# Reshaping a nanobody against ENY2

The starting nanobody sits across a largely helical surface of transcription and mRNA export factor ENY2, from Pyroglyphidae mites. Its CDR2 loop lies along target Ser48 to Ser56, while CDR3 reaches target Asn35, Trp43, Phe65 and Lys77. All structures and outcomes here are computed predictions, and real binding may differ.

Target sequence: MNITNIEDEESKFRRDAHRYLIESGERDRLVQILNDKLKTCEWHHNVSICCRELLSEIGVDNINFDSLVEHITPKAKDMVPNDVKSEMVNIIQTTLEKKFNVR

Starting nanobody: QVQLVESGGGLVQAGASLRLSCAASGSSSILDSGVFGWYRQAPGKQRELVAAIFAVNDGTNYADSVKGRFTISRDRAKNMVYLQMNSLKPEDTAVYYCNFMIFEGVRLVHSWGQGTQVTVSS

Predicted complex (target, then binder):
Amino acid sequence: MNITNIEDEESKFRRDAHRYLIESGERDRLVQILNDKLKTCEWHHNVSICCRELLSEIGVDNINFDSLVEHITPKAKDMVPNDVKSEMVNIIQTTLEKKFNVR
Amino acid sequence: QVQLVESGGGLVQAGASLRLSCAASGSSSILDSGVFGWYRQAPGKQRELVAAIFAVNDGTNYADSVKGRFTISRDRAKNMVYLQMNSLKPEDTAVYYCNFMIFEGVRLVHSWGQGTQVTVSS
Repeated sequence: MNITNIEDEESKFRRDAHRYLIESGERDRLVQILNDKLKTCEWHHNVSICCRELLSEIGVDNINFDSLVEHITPKAKDMVPNDVKSEMVNIIQTTLEKKFNVR
Repeated sequence: QVQLVESGGGLVQAGASLRLSCAASGSSSILDSGVFGWYRQAPGKQRELVAAIFAVNDGTNYADSVKGRFTISRDRAKNMVYLQMNSLKPEDTAVYYCNFMIFEGVRLVHSWGQGTQVTVSS
């Protein structure tokens, strides 16, 4: 076996799955499903409060767009309700299992 | 999809007032879920946030350099966002951009207008 240029199977799977989700349109579909689910709860309201508090704490003069994105994105992800997270994980797993026939 | 069109820029003397307008087009559910902002970019400088208004609660934030002089406001019925600029100074000279930010999933994305020039002469 030629070790040079060989990826491990996990790294190859992640790349193949990512490419599939993009090229097939499944990523766009999954994002739309997530958007719809987040509209039915208080997620947008709570994240907006969090974002405004962040701007107040850091100060508008000390923040640019990229820095705001870096600070708010982890918080926004953590604020997704657990039932929504679980539903999205199941949908993603089902989508990948159908394409790649994996566990 | 959100489109933004600014108006109201021009040349004014120091100490004058000017009101910028931003017409937003898009669905009410989208426009009422995001954040409107005014940014400005002076020659040779990076674009900076001047003022923001949060659609969910009408909360506002301002850069220190404009506090007490500028007011951001919104007319929900007309889908208009305004920036009232009082006591203008030459350092306020810039292209002013209307901005709308919203989450797509958990990612923050934004739309920009084309900008309107404000020039304040001494």

Numbering is sequential along each chain, not by an antibody scheme. Residues belong to the nanobody unless marked as the target's. Each candidate is compared with the template, the best design so far.

## L108A/H110M

Q: What comes of trimming Leu108 and replacing His110 in CDR3?

A: L108A/H110M outperforms the start in silico and becomes the template. Ala108 keeps target Val69 but releases Leu68, while Met110 touches target Phe65 and now Asp66. Val35, Tyr39 and Leu49 also gain contact with target Phe65, Tyr39 through a hydrogen bond to its backbone. This closer fit may explain the gain.

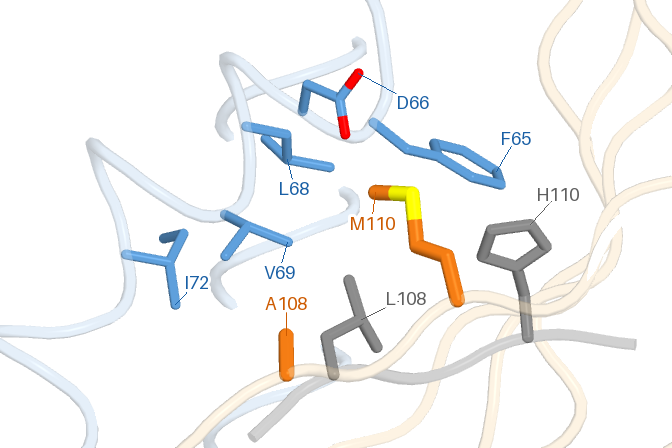
L108A/H110M near target Phe65, Asp66 and Val69, with old side chains gray, new ones orange and target residues blue. Dashes in these pictures mark polar contacts in a single prediction; the text follows the consensus of the predictions, so the two can differ.

## S33Q/F54D

Q: How does a longer CDR1 side chain fare alongside an acid in CDR2?

A: S33Q/F54D underperforms in silico. Gln33 still meets target His44. Asp54 forms a salt bridge with target Arg52 but abandons Cys51 and Leu55, and Val35 and Tyr39 lose target Phe65. The charge pair probably cannot replace the ring's hydrophobic cover.

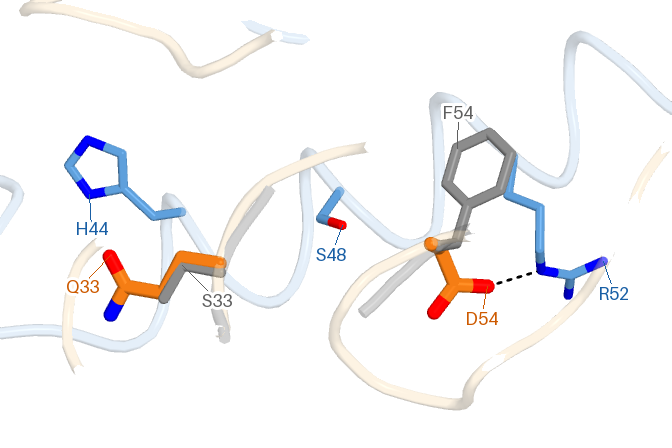
S33Q/F54D near target His44 and Arg52, with the old binder laid onto the new pose.

## S28T/R107E

Q: What about a small CDR1 change plus a charge reversal in CDR3?

A: In silico, S28T/R107E outperforms the template and replaces it. Neither position holds a steady contact before or after, so contacts do not explain this. Glu107 might suit nearby target Lys77 better than arginine does.

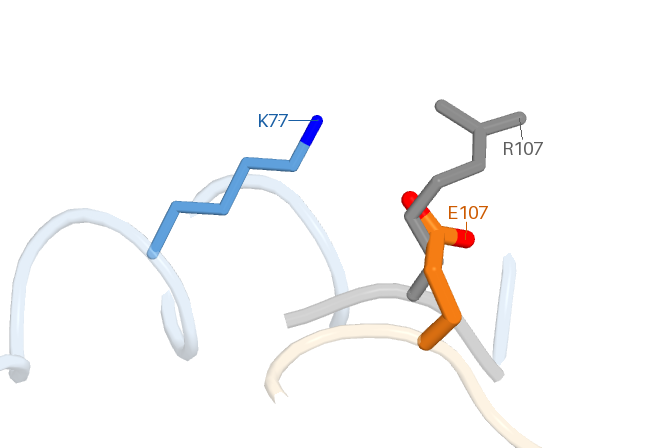
R107E beside target Lys77.

## N61R/V106L

Q: Is there room for longer side chains in both CDR2 and CDR3?

A: N61R/V106L underperforms badly in silico. Leu106 adds target Leu34, but Arg61 gives up asparagine's hydrogen bonds to target Arg52 and Ser56 and brings positive charge beside that arginine. Thr60's backbone bond to target Arg52 also breaks, making CDR2 the likelier source of trouble.

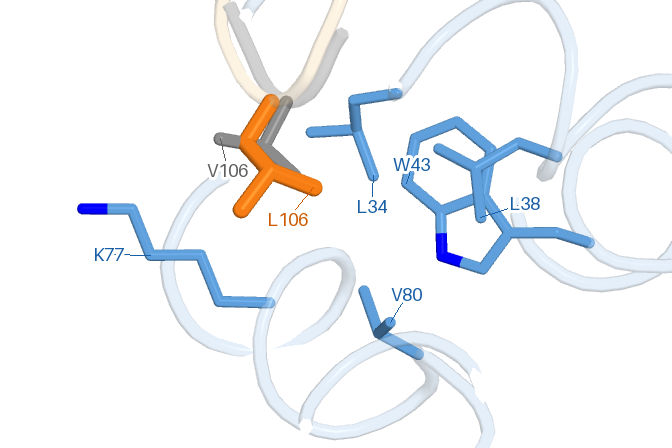
V106L among target Leu34, Trp43 and Lys77.

## I30E/G59Q/I102V

Q: What happens when all three CDRs change together?

A: I30E/G59Q/I102V outperforms in silico and is the new template. Gly59 only grazes target Arg52, whereas Gln59 lies against it and hydrogen-bonds to it. Positions 30 and 102 make no steady contact either way. The new bond is a plausible cause, though it is not tested alone.

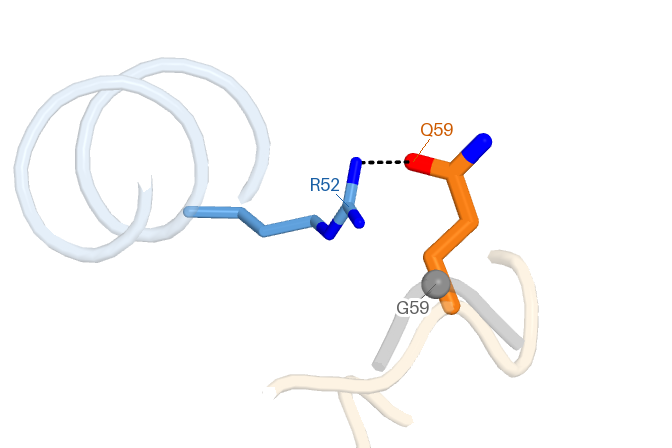
G59Q beside target Arg52.

## G37F/T60L/V106W

Q: How does the interface take bulky hydrophobic substitutions?

A: G37F/T60L/V106W underperforms by a wide margin in silico. Phe37 reaches target Leu68, and Trp106 adds target Leu34 and Val80. However, Leu60 loses the backbone bond to target Arg52, and Val35, Leu49 and Ala52 leave target Phe65. The bulk may displace the existing fit.

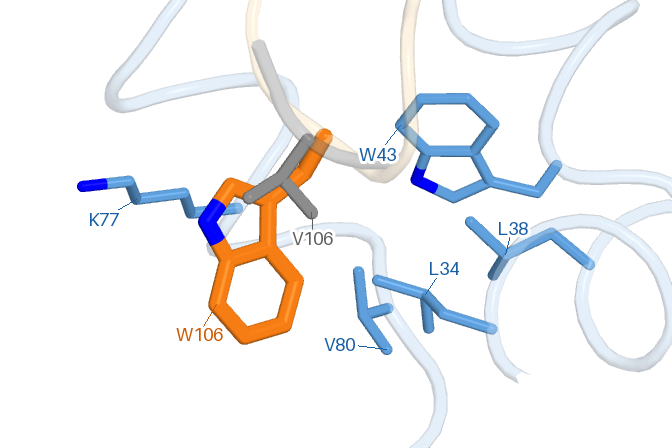
V106W among target Leu34, Trp43, Lys77 and Val80.

## V56T/A108S

Q: Do hydroxyl groups in CDR2 and CDR3 make a difference?

A: V56T/A108S roughly matches the template in silico and is not kept. Thr56 adds a hydrogen bond to its existing contact with target Ser48, and Ser108 stays against target Val69. The bond may merely repay the cost of shedding water.

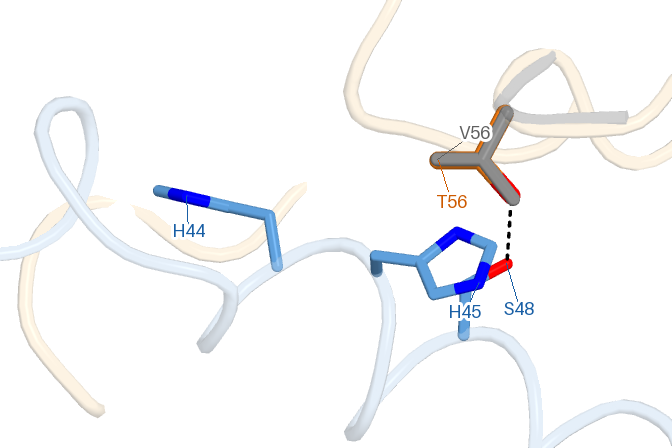
V56T near target His44, His45 and Ser48.

## F54L/E107S

Q: What follows from removing the CDR2 ring and a CDR3 charge?

A: F54L/E107S strongly underperforms in silico. Leu54 keeps target Arg52 but misses Cys51 and Leu55, and Thr60 and Asn61 lose their bonds to that arginine. Ser107 drops a faint contact with target Lys77. Leucine may be too small to brace CDR2.

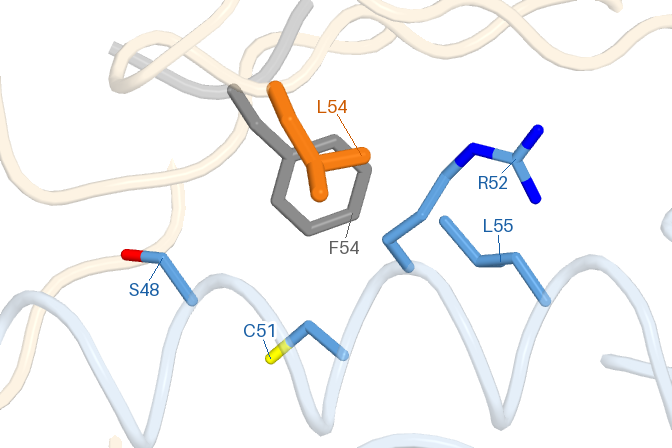
F54L near target Cys51, Arg52 and Leu55.

## G37P/A52L/N99D

Q: How does remodelling the residues around target Phe65 turn out?

A: In silico, G37P/A52L/N99D underperforms heavily. Pro37 settles against target Phe65 and Leu52 adds target Leu55, but Asp99 loses asparagine's contact with the ring. Ser33, Phe54 and Val56 lose target His44, Arg52 and Ser48 respectively, suggesting that crowding shifts the loops.

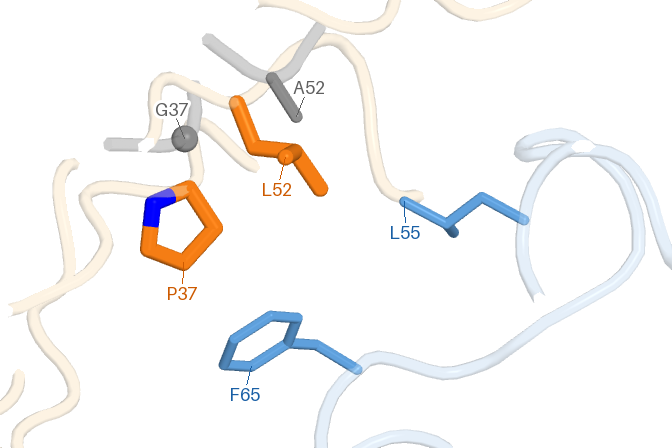
G37P and A52L beside target Leu55 and Phe65.

## F54W/N61S

Q: What does CDR2 make of a larger ring and a shorter polar residue?

A: F54W/N61S underperforms in silico. Trp54 covers target Cys51, Arg52 and Leu55 as phenylalanine does. Ser61, however, lacks asparagine's bonds to target Arg52 and Ser56, and Thr60's backbone bond disappears too. Those polar losses are the likelier cause.

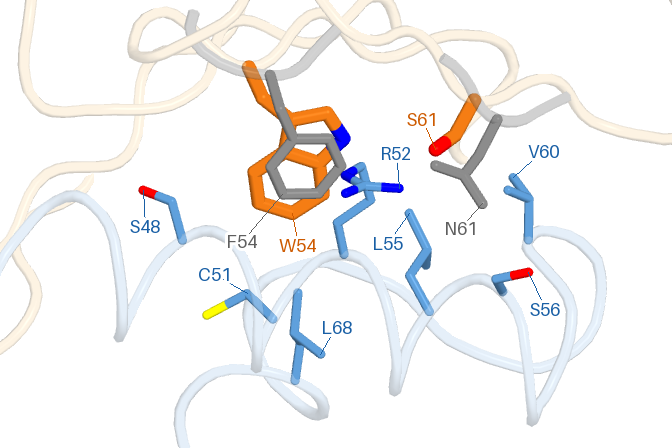
F54W/N61S along target Cys51, Arg52, Leu55 and Ser56.

## S29E/V35F

Q: How does CDR1 handle an added acid and an aromatic ring?

A: S29E/V35F underperforms the template in silico. Glu29, like serine, only brushes target Lys39. Phe35 meets target Cys51 instead of Phe65, and Tyr39 and Leu49 lose that ring too. Valine's compact shape may be what lets these neighbours gather there.

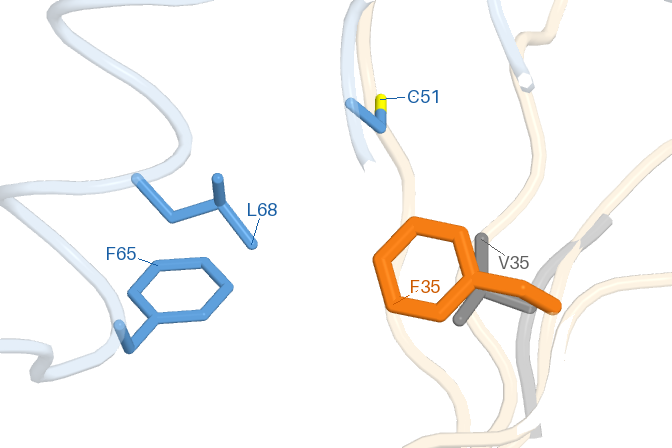
V35F near target Cys51, Phe65 and Leu68.

## S33G/A108P

Q: What if CDR1 gets more flexible and CDR3 more rigid?

A: S33G/A108P underperforms in silico. Gly33 gives up target His44, and Phe103 loses its backbone bond to that histidine. Pro108 keeps target Val69, but Met101 loses it and Met110 leaves target Asp66. Either backbone change could be responsible.

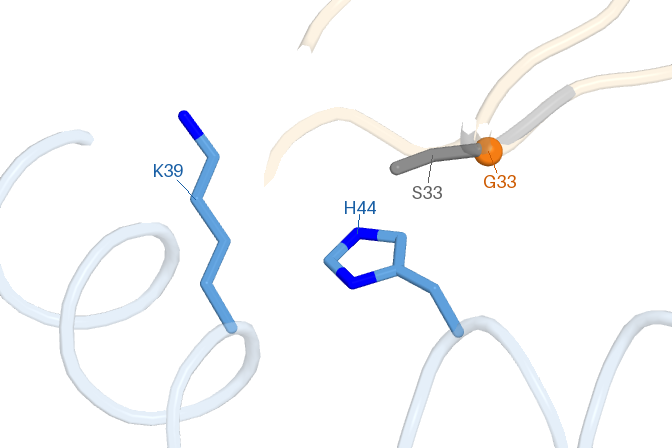
S33G near target Lys39 and His44.

## E107R/M110H

Q: What happens when two CDR3 positions revert to their starting residues?

A: In silico, E107R/M110H underperforms. Arg107 sits near the like-charged target Arg27, and His110 trades target Phe65 and Asp66 for Val69. Val35 and Leu49 lose target Phe65, and Tyr39 its hydrogen bond there. Repulsion and a looser fit may both contribute.

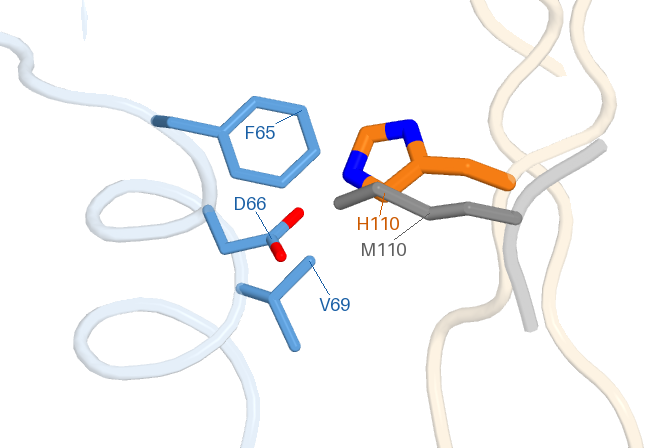
M110H near target Phe65, Asp66 and Val69.

## S29G/E104L

Q: Do substitutions at the interface's edge matter?

A: S29G/E104L performs about level in silico, so the template stays. Gly29 drops a glancing contact with target Lys39, and Leu104 skims target Val31 and Asn35 just as glutamate does. Both positions seem too peripheral to count for much.

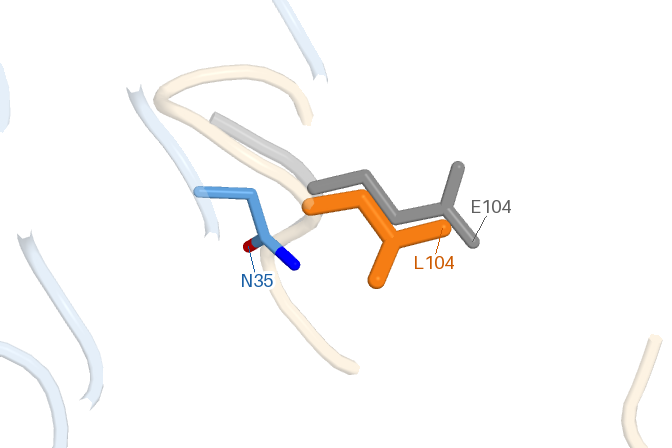
E104L beside target Asn35.

## G37S/T60G

Q: What comes of removing a glycine from CDR1 and adding one to CDR2?

A: G37S/T60G underperforms sharply in silico. Ser37, like glycine, only grazes target Phe65, but Asn99 loses that ring. Gly60 forfeits the backbone bond to target Arg52, and Asn61's bonds to target Arg52 and Ser56 vanish. Threonine may help hold CDR2 in shape.

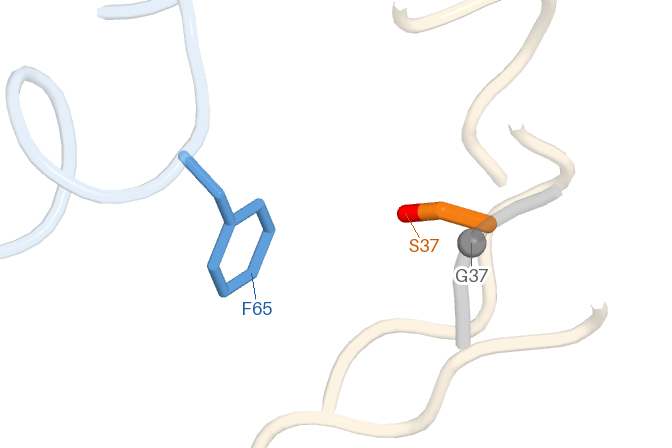
G37S beside target Phe65.

## Q59W/G105I

Q: Can hydrophobic side chains stand in at two hydrogen-bonding positions?

A: Q59W/G105I underperforms by a long way in silico. Trp59 lies against target Ile49 and Arg52, but neither it nor Asn61 bonds to the arginine. Ile105 swaps a backbone bond to target Asn35 for contact with target Leu34, Leu38 and Lys77, apparently pushing Val106 off target Trp43 and Lys77.

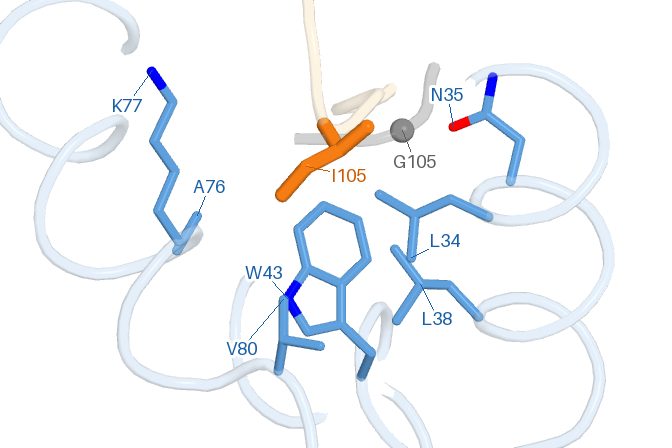
G105I among target Leu34, Asn35, Leu38 and Lys77.

## A52S/V106A/E107L

Q: How does a CDR2 hydroxyl fare with a reworked CDR3 tip?

A: A52S/V106A/E107L underperforms severely in silico. The prediction cannot place it reliably, so its contacts are unknown. In the template, Ala52 touches target Phe65, Val106 meets target Trp43 and Lys77, and Glu107 brushes that lysine. Disturbing both patches may be too much.

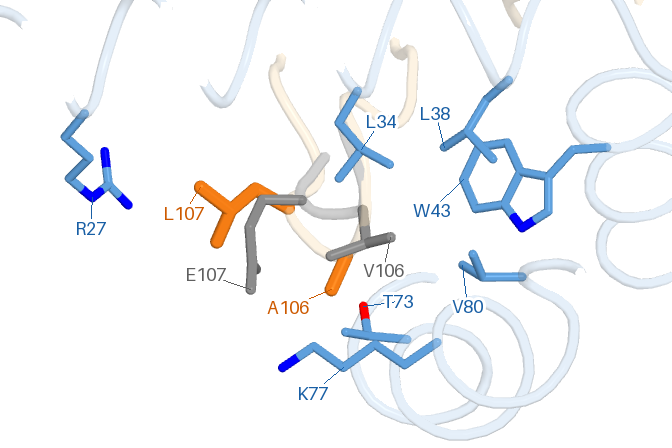
V106A and E107L near target Trp43 and Lys77, with the variant laid onto the earlier design's pose.

## E107S/A108L/M110H

Q: What if the starting Leu108 and His110 return alongside a neutral residue 107?

A: In silico, E107S/A108L/M110H underperforms by a large margin. Ser107 leaves target Lys77, Leu108 keeps target Val69, and His110 keeps target Phe65 but not Asp66. Val35 and Leu49 again lose target Phe65, and Tyr39 its bond there, hinting that Met110 supports this cluster.

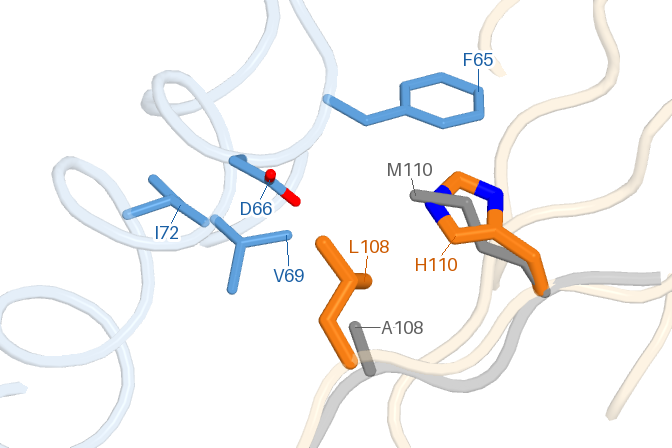
A108L/M110H near target Phe65, Asp66 and Val69.

## The final design

The best design carries S28T/I30E/G59Q/I102V/R107E/L108A/H110M. It far outperforms the start in silico, though its predicted interface is only moderately confident.

Final nanobody: QVQLVESGGGLVQAGASLRLSCAASGSTSELDSGVFGWYRQAPGKQRELVAAIFAVNDQTNYADSVKGRFTISRDRAKNMVYLQMNSLKPEDTAVYYCNFMVFEGVEAVMSWGQGTQVTVSS

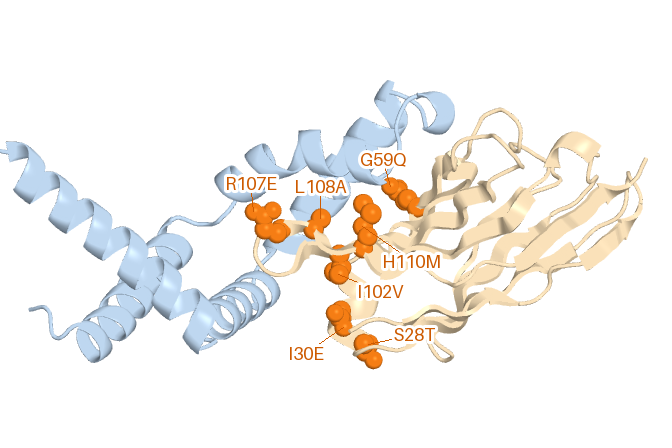
The final complex, with the target pale blue, the binder pale orange and side chains that differ from the start as orange spheres.

## What ENY2 wants from a binder

The predictions favor enclosing target Phe65 with Val35, Tyr39, Leu49, Ala52, Asn99, Met101 and Met110, with small residues at 37 and 108. Around target Arg52, they favor an aromatic ring at 54 to cover target Cys51 and Leu55, plus hydrogen bonds from Gln59, Asn61 and the Thr60 backbone. In CDR3, Phe103 and Val106 provide hydrophobic contact with target Trp43, Gly105 bonds to target Asn35, and an acid appears preferable at 107.

The predictions disfavor bulk at 35, 37, 52 and 105, positive charge at 61 or 107, and new hydrophobic contacts won at the cost of the CDR2 hydrogen bonds. Because every candidate combines substitutions, these preferences for single positions remain inferences.